Fitting a minibinder to a PadR-family protein

How does a small helical protein hold on to a surface that mixes positive charge with aromatic rings? That is the problem posed by this site on a PadR N-terminal domain-containing transcription regulator from Chthoniobacterales. Its arginines and lysines have charged tips but greasy stems, and its tyrosines offer both a flat face and a hydroxyl. Every complex described here is a computer model, and every outcome is a prediction drawn from it, not a measurement.

The target sequence: MTELDHTVLALIARDGPLSAYDVRKDFAASLTPSWSSSTGSIYPSIRRLVEGGFARASAPQGARGKQKLTITRAGRASLTEWLRTATALTAAPTPDPIRTRVHFLRLLSKSARVKFLSDARESTEAALAEAEARTAQRKAAGAAKEGYLPGVGVEYELRARRDWLKLLARELT

The starting binder, which is the first working design: MKLTNEELFEILFKRYEEQGGSSTLYLYIEYFFHENIADEYPELEDLSPDESHELFEDFYDFVQAKRAQ

The two are predicted to dock like this:
């Protein structure tokens, strides 16, 4: 099972019974922005979970025979093991489009490097303000710590990137 | 050239049968639709989640009508 598969299984465990479409919506609402690029893989993930016996589809109901998903005993055992396991992969740096570009900034003129770093800093500061606003909104709405602390992690990352971009401006311009 | 929804659904239904799909269950057709639609409808990315779900439900109804013939 992939990281995506266990994440989808966790949504079913937390919020089930859910239709496949409800899982897609719940994924977007709960895990954006961290997982937004993975939403197109949700349906193949659900299929693997049901076929593998980690989730169960209900008997068809209603005019269209819609089905809801619930976690199985095997699914809960797998989810519990995954939740408590830390590995080197969970600590590894994620791909970063700005970090990748920095490797190649010498291909730009000096003025183009200055503009790139200025724009990256402005974009990072805007993203930080948005992340801070989301955390504040979730707290105001009464979210539990598990509902807002992941966003606080994003804020730490963005503050570190802001400071890093200041260093880059000094060193590469 | 832009496909009509009917033309799109004919292509998708033919593919479903070629893959051995015989189920009329909503969830099975839902898996198939989302796994196969991007090849035939690259504009899917321009649809809202609700719009793409409505397109799927139209395809589901198309499959039911085909299997009732």
């Amino acid at each position: 099972m992939t990281e995506l598969d266990h994440t989808v299984l966790a949504l079913i465990a937390r919020d089930g019974p859910l239709s496949a479409y409800d899982v897609r919506k719940d994924f977007a609402a709960s895990l954006t922005p961290s997982w937004s690029s993975s939403t197109g893989s949700i349906y193949p993930s659900i299929r693997r979970l049901v076929e593998g016996g980690f989730a169960r589809a209900s008997a068809p109901q209603g005019a269209r025979g819609k089905q809801k998903l619930t976690i199985t005993r095997a699914g809960r055992a797998s989810l519990t093991e995954w939740l408590r396991t830390a590995t080197a992969l969970t600590a590894a740096p994620t791909p970063d489009p700005i970090r990748t570009r920095v490797h190649f900034l010498r291909l730009l003129s000096k003025s183009a490097r200055v503009k790139f770093l200025s724009d990256a800093r402005e974009s990072t500061e805007a993203a930080l303000a948005e992340a801070e606003a989301r955390t504040a909104q979730r707290k105001a709405a009464g979210a539990a710590k598990e509902g807002y602390l992941p966003g606080v992690g994003v804020e730490y990352e963005l503050r570190a990137r802001r400071d890093w971009l200041k260093l880059l401006a000094r060193e590469l311009t | 050239m832009k496909l009509t929804n009917e033309e799109l659904f004919e292509i998708l239904f033919k593919r479903y049968e070629e893959q051995g799909g015989s189920s009329t269950l909503y969830l099975y057709i839902e898996y198939f639709f989302h796994e196969n639609i991007a090849d035939e409808y690259p504009e899917l990315e321009d649809l809202s989640p609700d719009e793409s779900h409505e397109l799927f439900e139209d395809f589901y109804d198309f499959v039911q009508a085909k299997r009732a013939q």

What does D50W do? Binder Asp50, on helix 3, hydrogen bonds to target Tyr21. Predicted affinity falls, and the variant cannot be placed reliably on the target. Tryptophan lacks the carboxylate that accepts this bond, and its bulk may also be hard to fit.

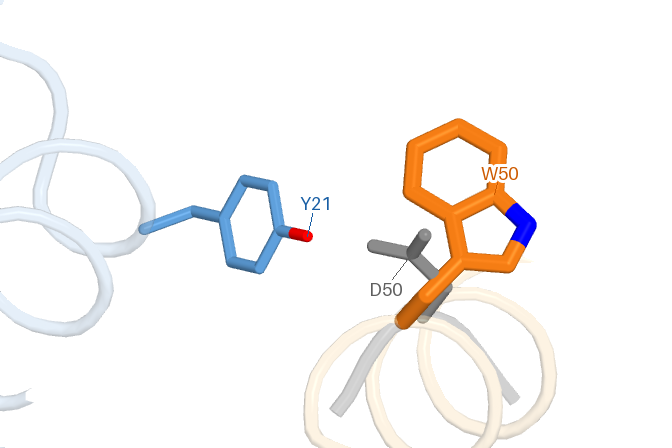
D50W beside target Tyr21, with the old side chain in gray, the new one in orange and target residues in blue. Only one of the repeated predictions is pictured each time, with dashes for its possible hydrogen bonds; the text follows the consensus of the predictions, so the two can differ.

How does Y31P+E57Q fare? Binder Tyr31 lies against target Ile46 and Arg47, while binder Glu57 forms salt bridges with target Arg64 and Lys66. The variant is expected to be a much weaker binder and has no dependable modeled position. Proline probably disrupts helix 2, although the mutations are not separated here.

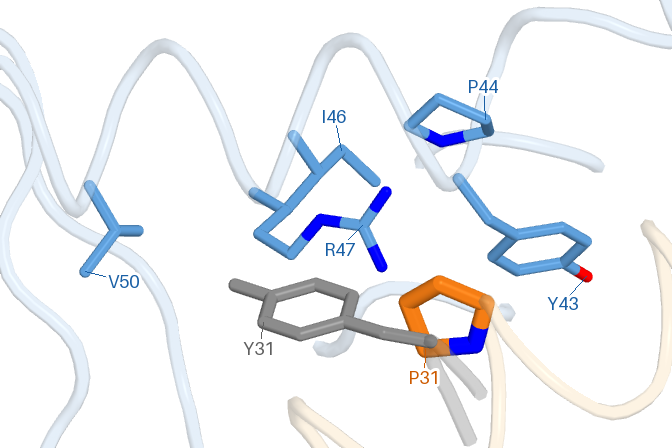
Y31P with target Tyr43, Pro44, Ile46, Arg47 and Val50.

What happens with L25Y? Binder Leu25 sits in a loop and only grazes target Pro60 and Gln67. Predicted affinity is about the same. The tyrosine merely brushes Gln67, suggesting that this position is too peripheral for a ring to help.

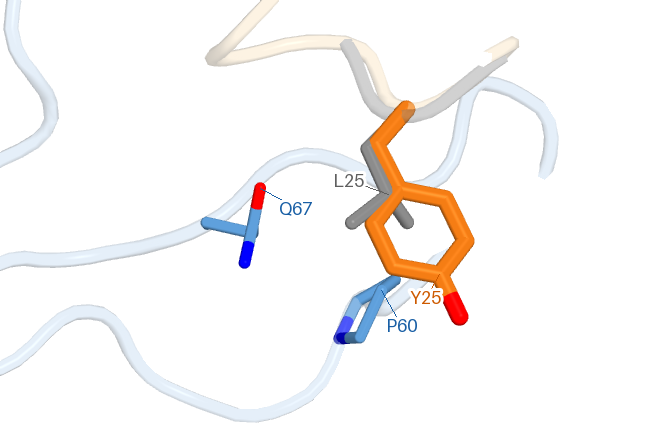
L25Y near target Pro60 and Gln67.

What comes of E57Q+Y60D? Binder Glu57 pairs with target Arg64 and Lys66, and binder Tyr60 rests on Arg64 and hydrogen bonds to its backbone. The predicted effect is neutral. Gln57 still touches Arg64 but loses both salt bridges, while Asp60 makes a new one to Arg64, so moving the charge may roughly compensate.

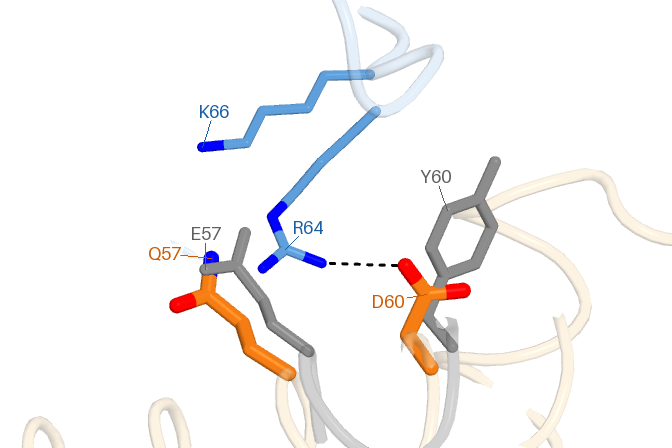
E57Q+Y60D with target Arg64 and Lys66.

And L25A+H34F+E57D? In the binder, Leu25 skims the target's loop, His34 leans on target Tyr43, and Glu57 bridges to target Arg64 and Lys66. Predicted affinity hardly moves. Ala25 makes no lasting contact, Phe34 reaches target Arg24, Thr39 and Tyr43, and the shorter Asp57 keeps only its Arg64 pairing. The backbone of binder Pro49 gains a hydrogen bond to Arg24. Gains and losses may cancel.

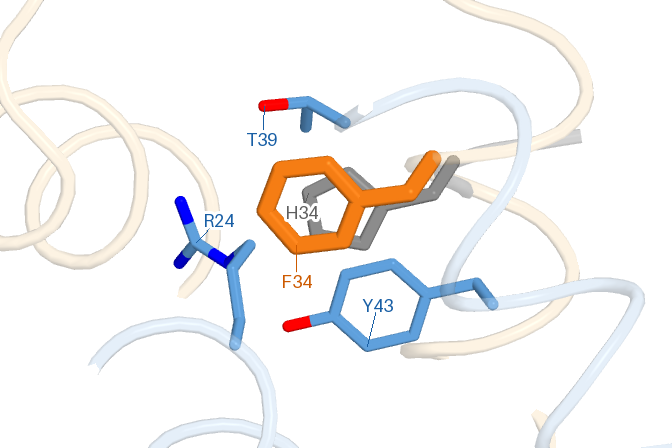
H34F with target Arg24, Thr39 and Tyr43.

Where does Y31W+D61V lead? Binder Tyr31 covers target Ile46 and Arg47, and binder Asp61 has a salt bridge with target Arg64. The pair is predicted to destabilize the complex, and no trustworthy arrangement emerges. An oversized ring, a lost charge pair or both could be responsible.

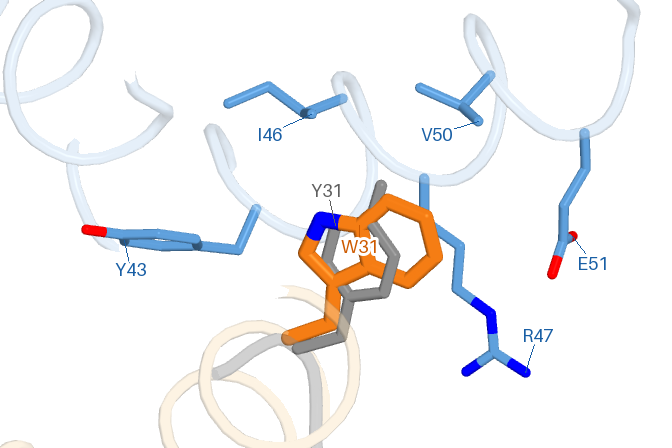
Y31W among target Tyr43, Ile46, Arg47, Val50 and Glu51.

What about Y31L+S52Q+Q64V? Binder Tyr31 contacts target Ile46 and Arg47, binder Ser52 hydrogen bonds to target Arg24, and binder Gln64 has no regular partner. Predicted affinity rises, and this becomes the working design. Leu31 adds target Tyr43 to its contacts, Gln52 keeps the Arg24 bond, and Val64 stays clear of the target. New hydrogen bonds join the backbone of binder Leu27 to target Gln67, and binder Glu30 to the backbone of target Tyr21. Leucine may let helix 2 seat more snugly, but no single mutation can be credited.

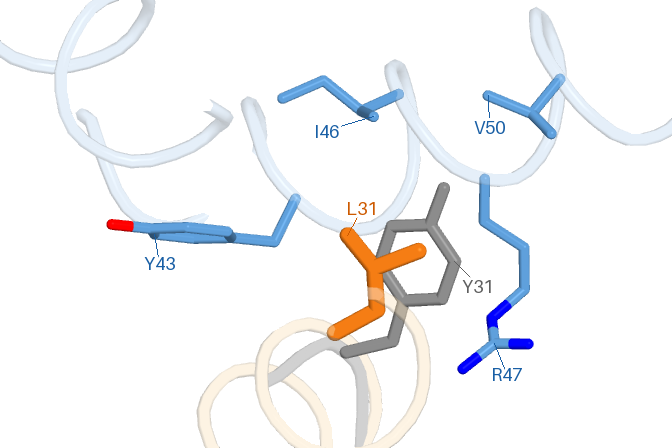
Y31L with target Tyr43, Ile46, Arg47 and Val50.

What is the effect of E35L? Binder Glu35 lies along target Pro44 and Arg47 and forms a salt bridge with the arginine. This variant is expected to be a weaker binder. Leucine touches both residues but cannot pair with the charge, which points to the salt bridge as the valuable part.

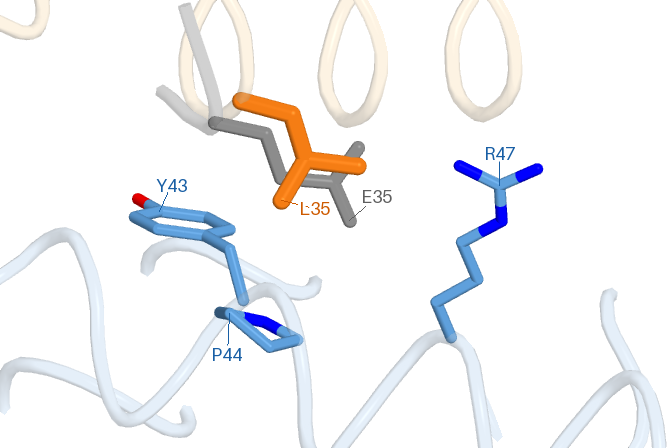
E35L with target Tyr43, Pro44 and Arg47.

How does Y28D turn out? Binder Tyr28 makes only glancing contact with target Arg47 and Val50. The mutation is predicted to stabilize the complex and joins the working design. Asp28 just brushes Arg47, and binder Glu30 loses its bond to target Tyr21, so the contacts do not explain the gain. Longer-range attraction to the positive surface is one possibility.

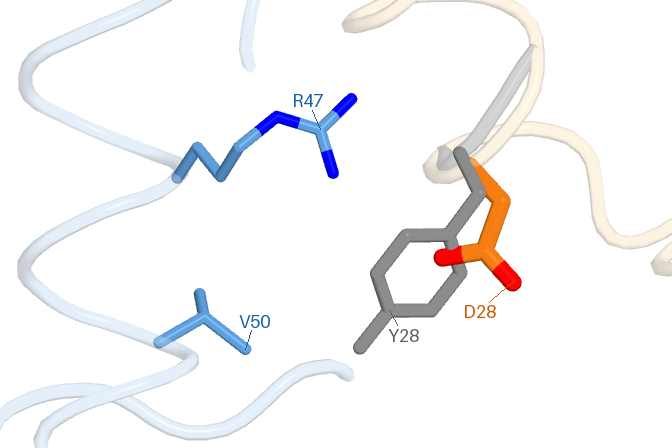
Y28D near target Arg47 and Val50.

What follows from P49I+Y60F? Binder Pro49 rests against target Arg24, and binder Tyr60 both lies on target Arg64 and bonds to its backbone. The predicted effect is positive, and both mutations are carried forward. Ile49 spans target Tyr21 and Arg24, while Phe60 stays on Arg64 without the hydrogen bond. Binder Tyr26 now also meets target Gly65, and binder Asp50 gains a salt bridge with target Lys25. Broader nonpolar contact and the added charge pair plausibly help, though each mutation's share is unknown.

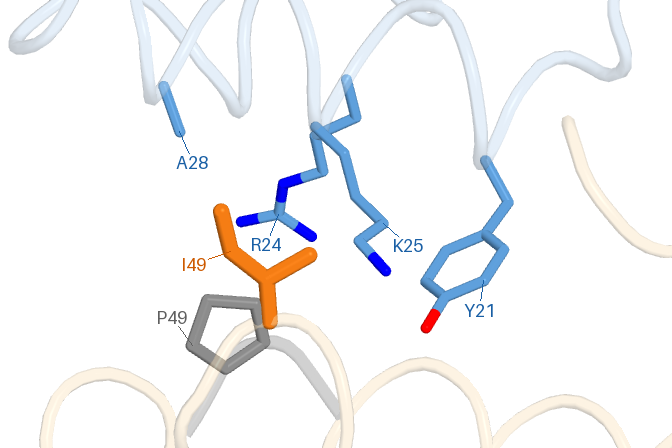
P49I with target Tyr21, Arg24, Lys25 and Ala28.

What does F32W+D50F bring? Binder Phe32 scarcely reaches target Arg47, whereas binder Asp50 engages both target Tyr21 and Lys25. Predicted affinity drops. Trp32 remains marginal, and Phe50 only grazes Tyr21, with neither polar link. Losing the aspartate is the likelier cause, in line with D50W.

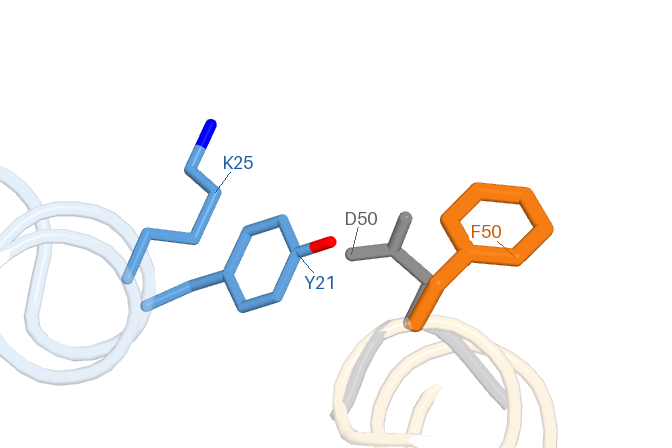
D50F with target Tyr21 and Lys25.

How does the complex respond to E30F? Binder Glu30 sits against target Tyr43. The predicted effect is strongly negative. Phe30 contacts target Ala20, Tyr21 and Tyr43, but binder Gln52 loses its hydrogen bond to target Arg24. The ring may wedge the partners out of register while also removing a useful negative charge, so touching more residues need not mean fitting better.

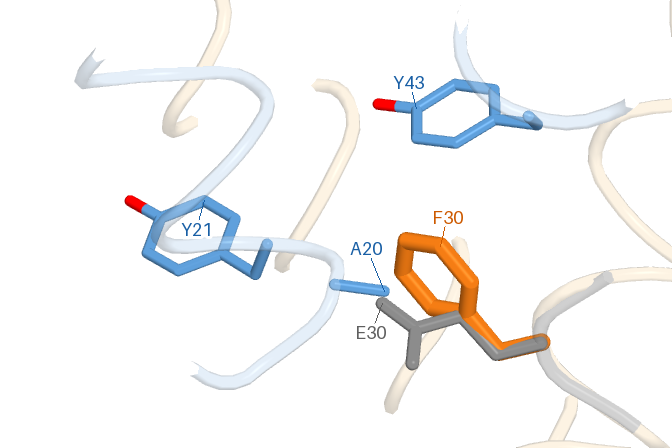
E30F with target Ala20, Tyr21 and Tyr43.

What does H34F do on its own? Binder His34 now both leans on target Tyr43 and hydrogen bonds to it. Predicted affinity is essentially unchanged, and histidine stays. Phenylalanine keeps the contact without the bond, suggesting that either ring serves here.

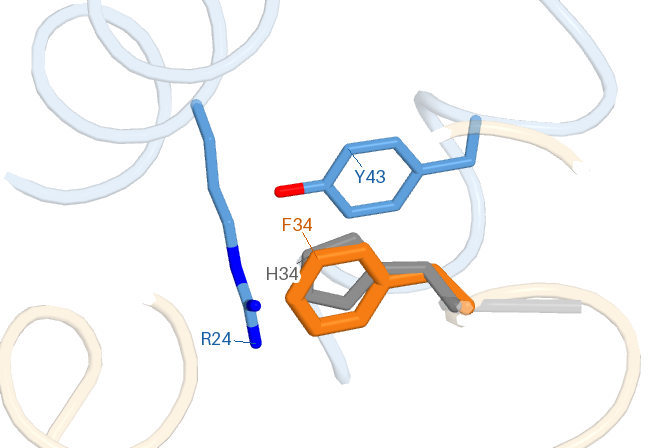
H34F with target Arg24 and Tyr43.

What results from Q52D+E57F? Binder Gln52 hydrogen bonds to target Arg24, and binder Glu57 pairs with target Arg64 and Lys66. The variant is expected to be a weaker binder. Asp52 forms a salt bridge with Arg24, while Phe57 lies on Arg64 and gives up both of its own. Unlike in E57Q+Y60D, no replacement acid arrives near Arg64, which may matter, though Asp52 could also contribute.

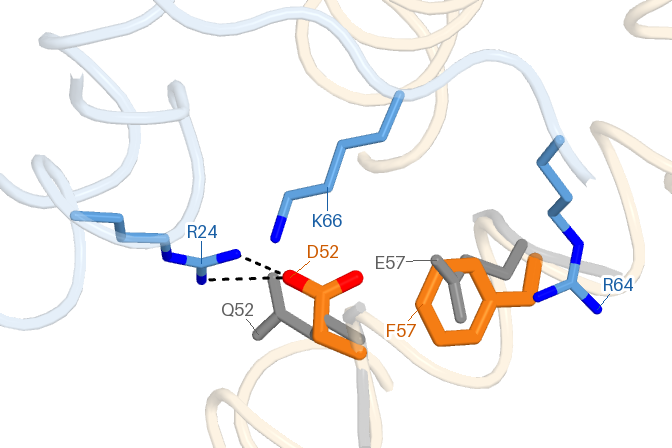
Q52D+E57F with target Arg24, Arg64 and Lys66.

How does D28F+E35Y+D50V compare? Binder Asp28 sits at the fringe of target Arg47, binder Glu35 pairs with that arginine and touches target Pro44, and binder Asp50 holds target Tyr21 and Lys25. Predicted affinity falls sharply, and the model finds no convincing placement. Removing three acids that face a basic surface is a plausible cause, consistent with the earlier results at these positions.

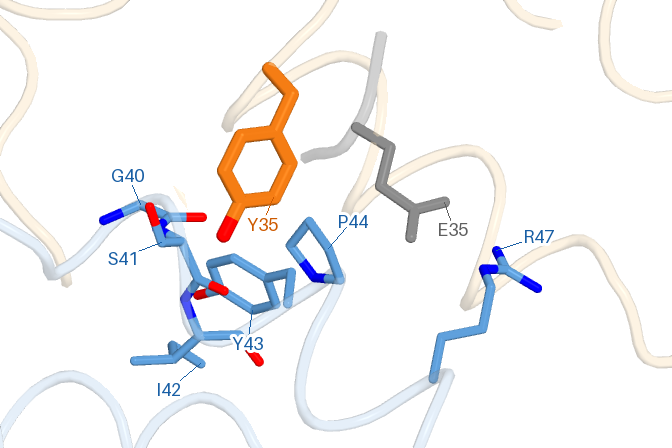
E35Y, with the variant overlaid on the working design's pose, near target Tyr43, Pro44 and Arg47.

Which design is best overall? It is the working design carrying Y28D+Y31L+P49I+S52Q+Y60F+Q64V. It is expected to be a far stronger binder than the start, and its interface is modeled with confidence.

Its sequence: MKLTNEELFEILFKRYEEQGGSSTLYLDIELFFHENIADEYPELEDLSIDEQHELFEDFFDFVVAKRAQ

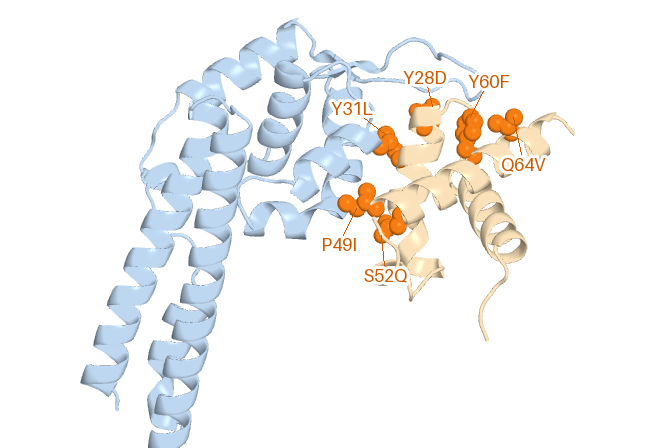
The whole final complex, with the target in pale blue, the binder in pale orange and side chains that differ from the start as orange spheres.

So what does this target want from a binder? The predictions favor acids facing its positive charges, with well-fitted nonpolar groups between them. On binder helix 2, that means Glu35 paired with target Arg47, Asp28 nearby, and Glu30, Leu31 and a ring at position 34 around target Tyr43. Binder Tyr26 and Leu27 meet the target's loop from Arg64 to Gln67.

On binder helix 3, the favored design sets Ile49, Asp50 and His53 against target Tyr21, with Asp50 also reaching target Lys25 and Gln52 bonding to target Arg24. Binder Glu57, Phe60 and Asp61 surround target Arg64, where some rearrangement of charge seems tolerated.

The predictions argue against replacing the binder's acids at 30, 35 and 50 with hydrophobic side chains. Less directly, since other mutations came with them, they also disfavor proline or tryptophan at 31 and stripping negative charge from around target Arg64.